Substitutions in a minibinder against phytanoyl-CoA dioxygenase

The target was a phytanoyl-CoA dioxygenase from Bacteroidota.

Target sequence: MRNVFKNPIQQKEFEEKGYVVLDFLNPSEVDTLQQLYNQLNAQPKERGFSTSNMSMDANYRKKVSDGITETFKNAVALHLENFKLFFGIFTSKQANQSESICSIHQDPTYVDESKYQGITLWVPLIDTNATNGALEVIDGSHKLNDGPRSTLPKFPYNELSPYLIENYFKRLDIKAGQAYIGSSKVFHWSPSNFSNTERVAALAWLAEEESQMRCYYQDFRNPGATMEVFELEPDYYIETPLFSRPDEARAKKIGEVPYYFDPQNEESVTTILGEAHKKMKLSV

Starting minibinder: SDEEFFLTDKEVDEVYIKLLDMLDKRIEKVGGDADIDEEVHELRLLLFQLFYQDPAMAKKILK

A model of the two together, with the target as the first chain:
């Protein structure tokens, strides 16, 4: 796997934890994105957690993605080694909304992970903390499951979730304009926004410059041994609504791969992650 | 008592199958208009809510 970060200290941190948090946008760039969000906002306000790519307005989805990728491009080039942006979306948690949780998951597989590193870039536009739905992750969790993940998602460790939240998930108090830059394999979630301020973040998917965007698709109703693999144009996810098998008129089916996930329980998680990544509940 | 926050795998599977079957039926019915169809949109939002937002909403769908 090629290096993700130009800085070797950050690259080592990424390999160990699965992600890096770093200073990314200056205040003017954050303000640019906040103004874009405020002017274009077509996401459902009655929904506690929403994303711009769930809008039915294709023009809105495209304008959001173009604005985010344009704003991110210089900082990406500064910090990452020959990575490209596929698309960008806004994610939002409404103020005072107990139904604004984002449940535990890994991101879908969108590149050939035997060759390329799928990266999620997440940048809040306000400071995040315990009250407004800050991102939570498990250090080293990118090592827990190497199996391909469908764009029709199902988290295979669902019944382990209480254990993971109690013992391994930690909050990242990411400031406005800082970036979370992590492997698409990292386990993540975010609790509800109980603050009086809407929490907006810009999110992008990245991979190596030479990579081809893919969809790995399994219909959960037919939990067979294989997943269908499609080649996609980078703008596929901003032009086409989610949660459907790719239309072969817009996407090229290139084959099938085995579906699998790495089995996990409380003991195996502790063995793989070690005690060093477990939450420090005994610190005095 | 059972945690509303976390569904069993069986409950997740049941709701997922129901929503996907409804989505497929609606897409087949509306054909090329699926991208602008409001029922297709609502079903996609419910699928989003199931896996990214609120498992307790899934229990309401099962009734």
């Amino acid at each position: 796997m090629r290096n993700v970060f130009k800085n070797p200290i950050q690259q080592k941190e990424f390999e160990e934890k699965g992600y890096v948090v770093l200073d990314f946008l200056n205040p003017s760039e954050v303000d640019t994105l906040q103004q874009l969000y405020n002017q274009l906002n077509a996401q459902p306000k009655e929904r506690g957690f929403s994303t711009s790519n769930m809008s039915m307005d294709a023009n809105y989805r495209k304008k959001v993605s173009d604005g985010i990728t344009e704003t991110f491009k210089n900082a990406v080039a500064l910090h990452l080694e020959n990575f490209k942006l596929f698309f960008g979306i806004f994610t939002s948690k409404q103020a005072n909304q107990s139904e604004s949780i984002c449940s535990i998951h890994q991101d879908p597989t969108y590149v050939d992970e035997s060759k390329y590193q799928g990266i999620t870039l997440w940048v809040p536009l306000i400071d995040t903390n315990a009250t407004n739905g800050a991102l939570e992750v498990i250090d080293g969790s990118h090592k827990l499951n190497d199996g391909p993940r469908s764009t029709l998602p199902k988290f295979p460790y669902n019944e382990l979730s209480p254990y993971l939240i109690e013992n391994y998930f930690k909050r990242l108090d990411i400031k406005a304009g800082q970036a979370y830059i992590g492997s698409s394999k990292v386990f993540h979630w975010s609790p509800s926004n109980f603050s009086n301020t809407e929490r907006v973040a810009a999110l992008a998917w990245l991979a190596e410059e030479e990579s081809q965007m893919r969809c790995y698709y399994q219909d959960f109703r037919n939990p067979g041994a294989t997943m269908e693999v499609f080649e996609l144009e980078p703008d596929y996810y901003i032009e086409t609504p989610l949660f459907s098998r790719p239309d072969e008129a817009r996407a090229k089916k290139i084959g099938e791969v085995p579906y699998y996930f790495d089995p996990q329980n409380e003991e195996s998680v502790t063995t793989i992650l070690g005690e060093a990544h477990k939450k420090m509940k005994l610190s005095v | 008592s059972d945690e509303e926050f976390f569904l069993t795998d069986k409950e997740v599977d049941e709701v997922y199958i129901k929503l996907l079957d409804m989505l497929d039926k609606r897409i087949e019915k509306v054909g090329g208009d699926a991208d602008i169809d409001e029922e297709v949109h609502e079903l996609r939002l419910l699928l989003f809510q199931l896996f990214y937002q609120d498992p307790a909403m899934a229990k309401k769908i099962l009734k």

All structures and changes in binding described here were computed, not measured.

Round 1. The substitution D35Y replaced a binder loop aspartate that only grazed the target's Met56 and Pro241. Judged against the starting design, the variant's predicted hold was neither firmer nor looser, so the start remained the baseline. Tyr35 lay against target Pro241 and Arg250 and hydrogen-bonded to Asp247, but these contacts apparently added little.

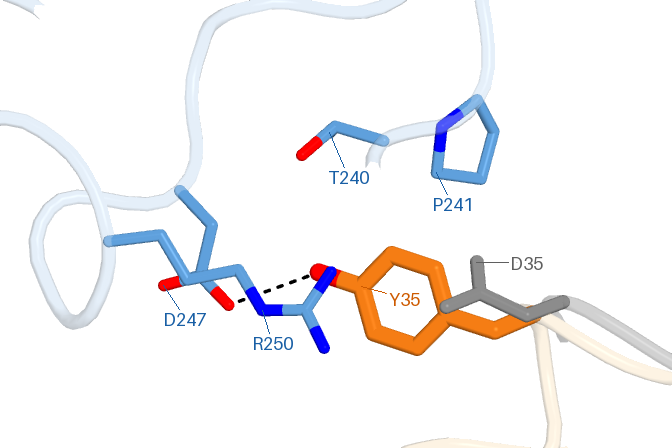
D35Y, with the old side chain in gray, the new one in orange, and target Pro241, Asp247 and Arg250 in blue. Each close-up shows one of several predicted models, with close polar atoms joined by dashes; some don't hold up in repeat predictions, and the text doesn't count them.

Round 2. D2W, F5H and K63E came together. Of the old residues, only Phe5 had a steady partner, the target's Ile101. Predicted binding improved, and this variant became the baseline. Trp2 settled against target Ser161, Pro162, Ile165 and Trp189, while the binder's His5 kept its predecessor's contact and Glu63 made none. Covering a largely hydrophobic patch with an indole ring is a plausible explanation, though no substitution was tested alone.

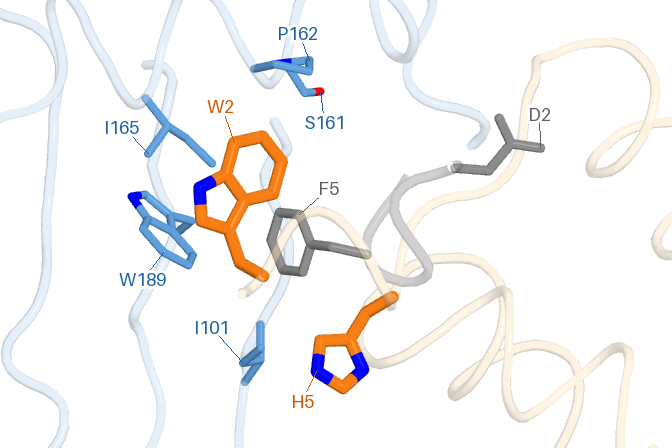
D2W and F5H near target Ile101, Pro162, Ile165 and Trp189, with the old binder laid onto the new pose.

Round 3. W2S, L46D and Q53K changed that tryptophan, a leucine that brushed target Arg47, and a glutamine that touched target Phe49 and bonded to its backbone. Under these substitutions, modelled affinity moved downward. Ser2 had no lasting contact, Asp46 formed a salt bridge with target Arg47, and Lys53 met target Ser103. The binder also shifted, losing hydrogen bonds to target Asn158. Uncovering the hydrophobic patch may have contributed to the decline.

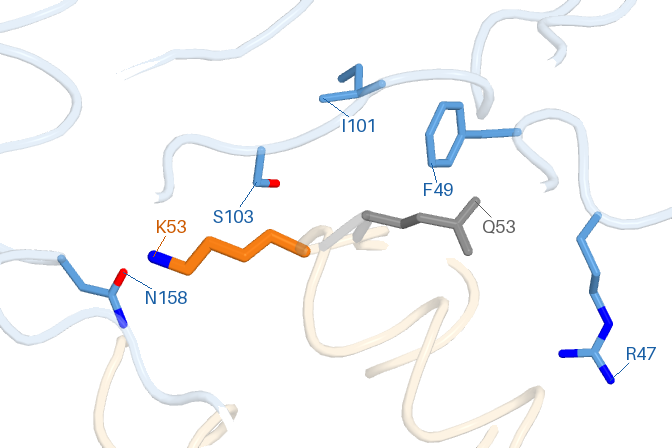
Q53K with target Arg47, Phe49 and Ser103.

Round 4. Consider D9R, at a first-helix aspartate that hydrogen-bonded to target Asn158 and, through its backbone, to Glu159. It worsened predicted binding. Arg9 bonded to the backbone of target Pro156 instead. Although the swap removed a negative charge from beside the target's acidic Glu159, the original hydrogen bonds were probably worth more than that relief.

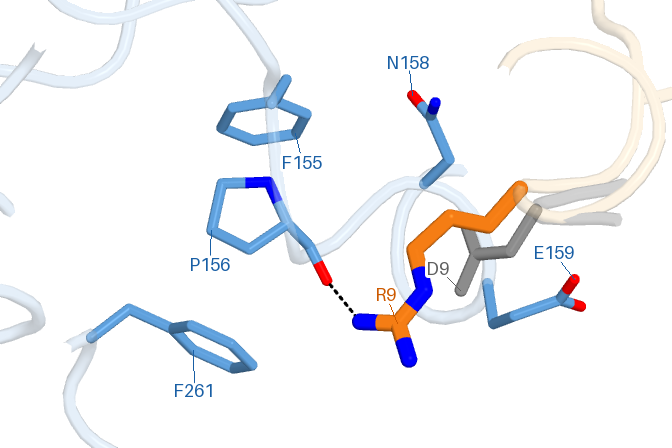
D9R with target Pro156, Asn158 and Glu159.

Round 5. D54S altered a loop residue just past the binder's second helix that had no regular target partner. Compared with the baseline, the computed grip was firmer, and the substitution was carried forward. Ser54 merely skimmed target Ile101, so contacts do not explain the gain. A small, uncharged side chain may simply have fitted this spot more easily.

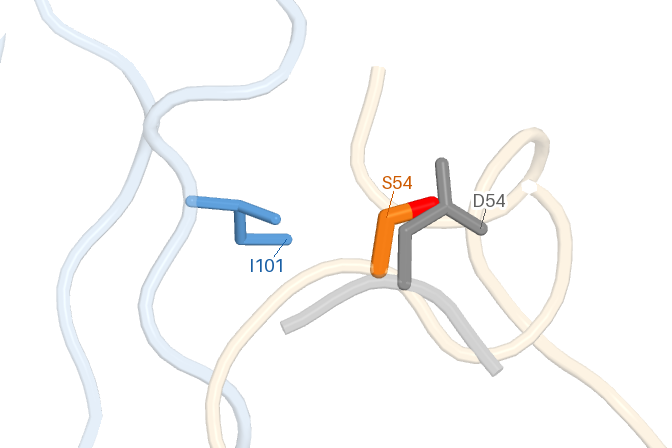
D54S beside target Ile101.

Round 6. T8H, D9H and L45W were combined. The binder's Thr8 had lightly touched target Asn158 and Glu159, its Asp9 had bonded to both, and its Leu45 had rested on target Met54. The predicted effect was to reduce binding. Trp45 spread across target Pro44, Arg47, Ser50 and Met54, but His8 found no partner, and His9 touched target Asn158 without a hydrogen bond. The binder's Leu7 also lost its backbone bond there. As in round 4, disturbing this polar network was a likely cost.

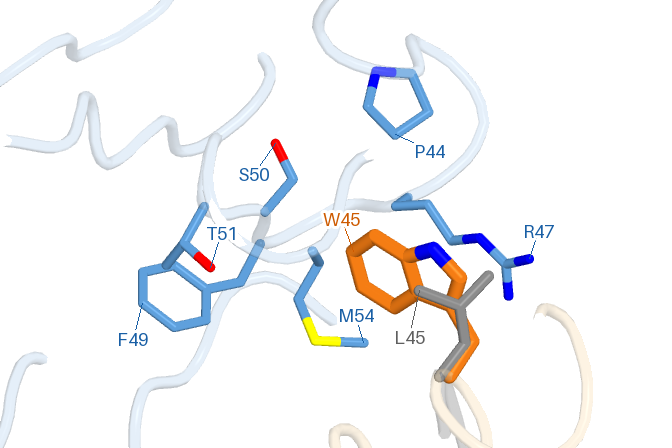
L45W among target Pro44, Arg47, Ser50 and Met54.

Round 7. Q53G removed the side chain at the end of the second helix, which in this baseline bonded to the backbones of target Arg47, Phe49 and Glu99. Predicted affinity rose, making this the new baseline. Gly53 formed a backbone hydrogen bond to target Ser103, and the binder's Glu4 and His5 gained bonds to target Ser98. Glycine's small size and flexibility may have let the main chain sit more comfortably against the target.

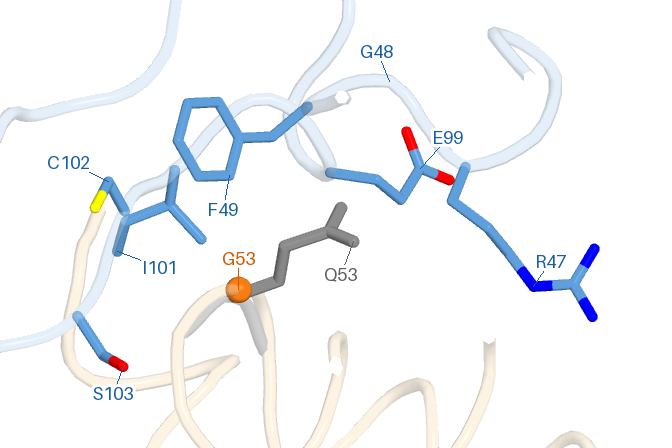
Q53G with target Arg47, Phe49, Glu99 and Ser103.

Round 8. Next came M57H, at a third-helix methionine that leaned on target Glu99. It tended to leave computed binding alone and was not kept. His57 leaned on the same residue, suggesting that either side chain could supply this contact. A new hydrogen bond from the binder's Gln49 to target Arg47 brought no evident benefit.

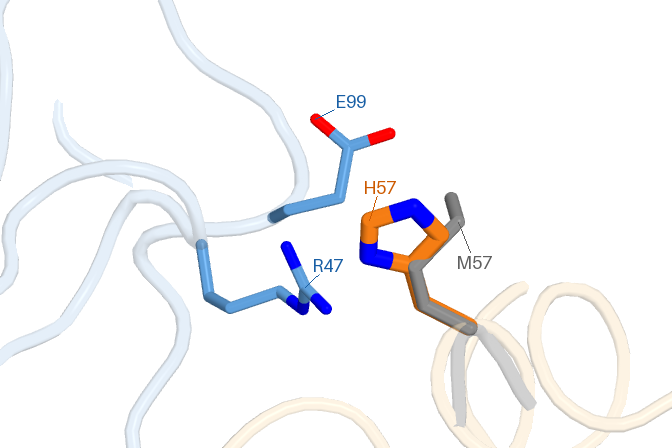
M57H with target Arg47 and Glu99.

Round 9. L7F, D9A and D13M replaced two residues that hydrogen-bonded to target Asn158 and an aspartate that formed a salt bridge with target Lys154. Against the baseline, the predicted hold was far looser. Phe7 had no stable contact, Ala9 retained only target Glu159, and Met13 lay against target Lys154 and Phe220 with no charge to offer. Bonds to target Ser98 were lost too. Removing several polar anchors at once probably accounted for the size of the drop.

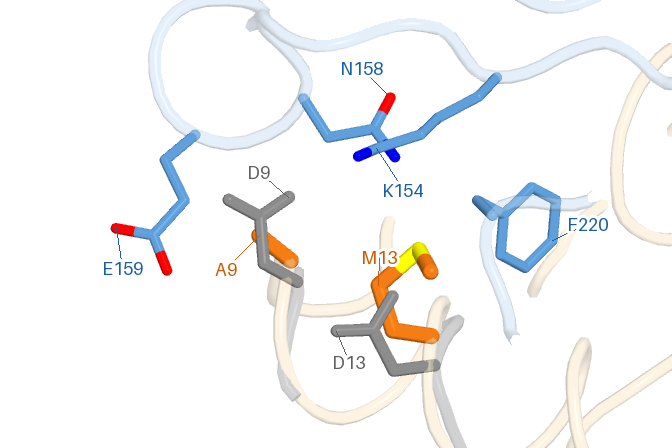
D9A and D13M with target Lys154, Asn158, Glu159 and Phe220.

Round 10. F51M exchanged a second-helix ring that nestled against target Leu152, Pro153 and Phe243. It did essentially nothing to modelled binding, and the baseline stood. Of those partners Met51 kept only Pro153, but its backbone bond to target Ser103 survived. A flexible hydrophobic side chain seemed sufficient here.

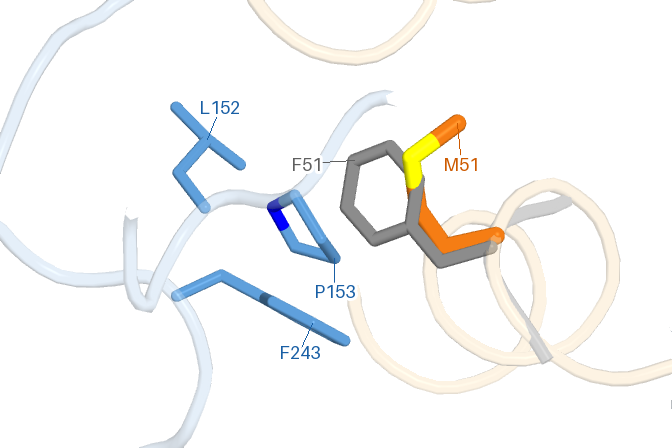
F51M with target Leu152, Pro153 and Phe243.

Round 11. Y16A, E39K and M57K touched all three binder helices. Tyr16 had contacted target Leu152, Phe220 and Arg221, bonding to Asp219 and the Phe220 backbone. The binder's Glu39 had no steady partner, and its Met57 sat on target Glu99. Expected affinity did not move appreciably, and none of the three was kept. Ala16 touched only target Phe220, Lys39 stayed free, and Lys57 made a salt bridge with target Glu99. Either the tyrosine mattered little or the other changes offset its loss.

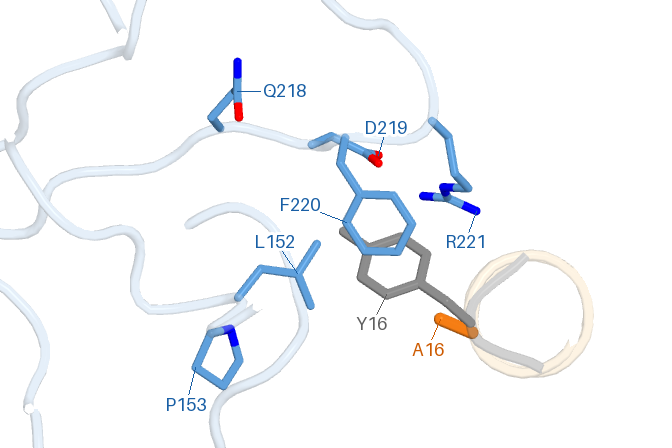
Y16A with target Leu152, Asp219, Phe220 and Arg221.

Round 12. Take F6Y, in the binder's opening loop, where phenylalanine rested against target Asn158. It left predicted binding about where it was, and the baseline stayed. Tyr6 made the same contact, and its added hydroxyl apparently found nothing useful to do.

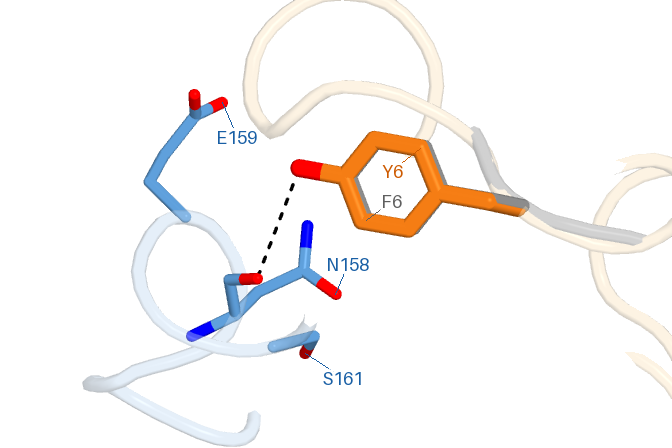
F6Y with target Asn158, Glu159 and Ser161.

Round 13. R44K, Y52Q and S54Q were tried as a set. Arg44 had touched target Pro241 and bonded to Ser244 and the Leu242 backbone. The binder's Tyr52 had sat among target His105, Pro153 and Phe243, while its Ser54 grazed target Ile101. The modelled hold was looser than the baseline's. Lys44 scarcely reached target Ser244, Gln52 kept target His105 and a backbone bond to Ser103, and Gln54 pressed against target Glu99 and Ile101. Lost arginine bonds, lost aromatic packing and extra bulk at position 54 could each have contributed.

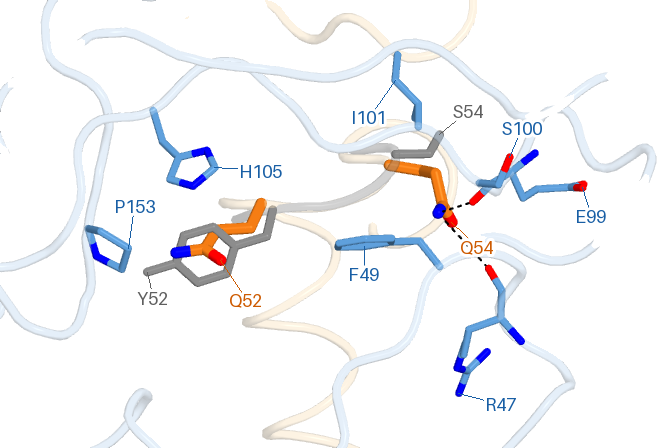
Y52Q and S54Q with target Glu99, Ile101, His105 and Pro153.

Round 14. W2Y, Y16A and D24E changed the tryptophan on the hydrophobic patch, the tyrosine beside target Phe220, and an aspartate paired with target Arg221. Together they had essentially no effect on computed binding and were set aside. Tyr2 still covered target Ile165 and Trp189, Ala16 again touched only target Phe220, and Glu24 preserved the salt bridge, though near the target's like-charged Asp219. Conserving the ring and the charge was probably enough.

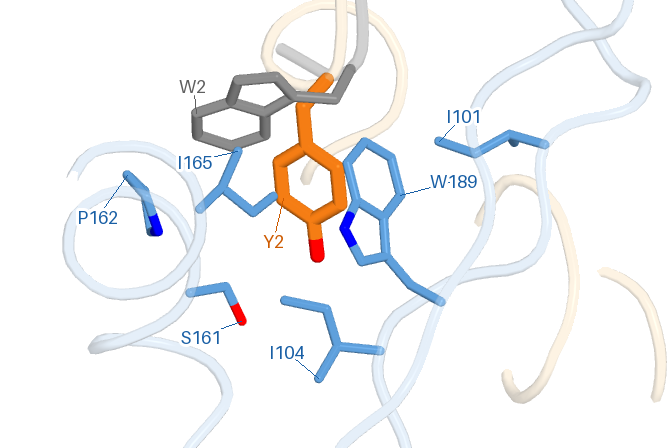
W2Y with target Ile101, Ile104, Ile165 and Trp189.

Round 15. F48Y added a hydroxyl to a second-helix ring surrounded by target Phe49, Thr51, Met54 and Phe243. Predicted affinity stayed level, leaving the baseline in place. Tyr48 kept all those neighbors, reached target Leu242 and hydrogen-bonded to Thr51. The new bond may only have repaid the cost of taking the hydroxyl out of water.

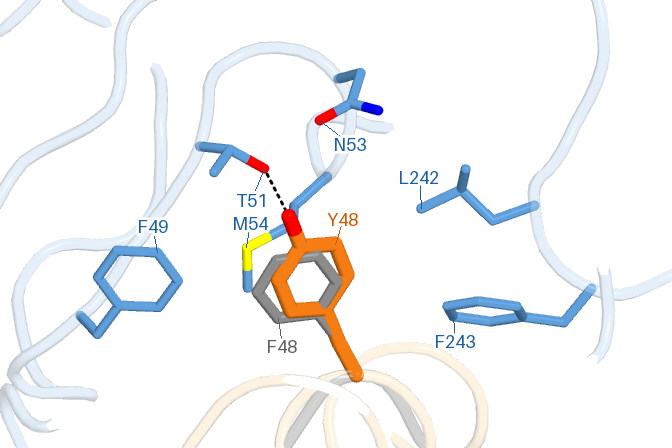
F48Y among target Phe49, Thr51, Met54, Leu242 and Phe243.

Round 16. Consider Y16L, a lone change to the tyrosine that bonded to target Asp219 and Phe220. It made little difference to modelled binding and was not adopted. Leu16 contacted only target Phe220. Together with both alanine variants, this suggested that the tyrosine's many contacts were largely dispensable.

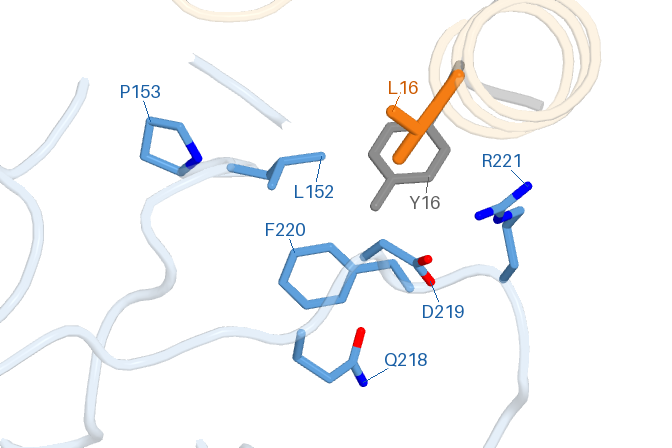
Y16L with target Leu152, Asp219, Phe220 and Arg221.

Round 17. S54L put a larger, hydrophobic side chain in place of the serine that skimmed target Ile101. Judged against the baseline, the predicted grip was much weaker. Leu54 lodged against target Glu99 and Ile101, while the binder's Glu4 and His5 lost their hydrogen bonds to target Ser98. Bulk here probably disturbed the seating of the binder's opening loop, consistent with the Gln54 variant, which also lost the Glu4 bond.

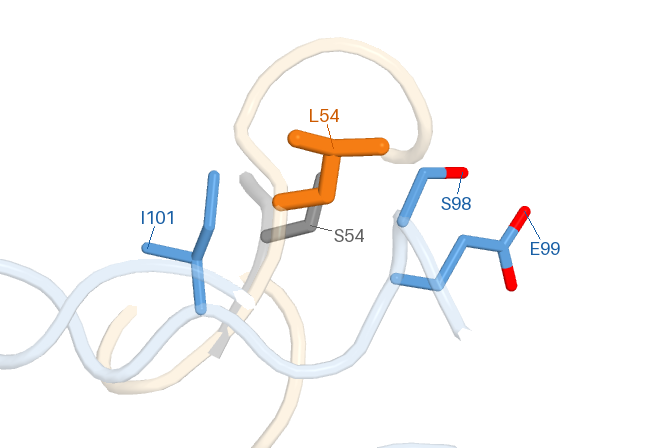
S54L with target Ser98, Glu99 and Ile101.

The best design overall was the baseline set in round 7, carrying D2W, F5H, Q53G, D54S and K63E. It was predicted to bind far better than the start, with a confidently modelled interface.

Final sequence: SWEEHFLTDKEVDEVYIKLLDMLDKRIEKVGGDADIDEEVHELRLLLFQLFYGSPAMAKKILE

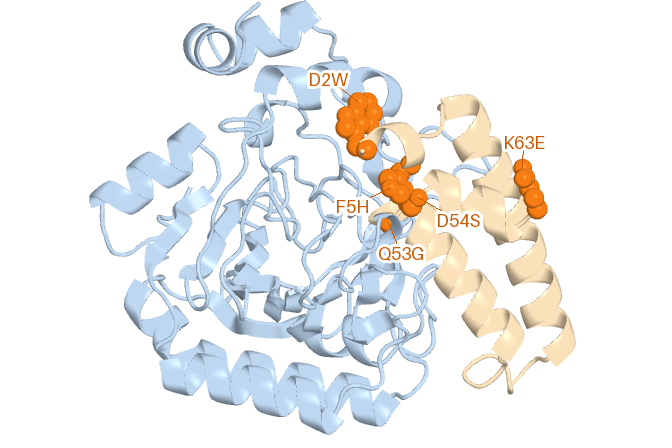
The final complex, with the target in pale blue, the binder in pale orange, and side chains that differ from the start as orange spheres.

For this target, the predictions favored small residues where the binder's second helix ends: glycine at 53, beside target Ser103, and serine at 54. Each helped on its own. They also favored aspartate at 9, bonded to target Asn158. Combined substitutions gave less direct support for an aromatic ring at 2 over target Ile165 and Trp189, aspartate at 13 opposite target Lys154, arginine at 44 by target Ser244, and tyrosine at 52 against target His105 and Pro153.

Binder positions 48 and 51 supplied hydrophobic packing and tolerated conservative swaps, while 6, 16 and 57 also accepted the alternatives tried. Acidic residues at 21 and 24 paired with target Arg221, though the need for those charges went untested. The predictions argued against bulk at 54 and against trading away the polar contacts around positions 7 to 13, even for side chains that made new contacts of their own.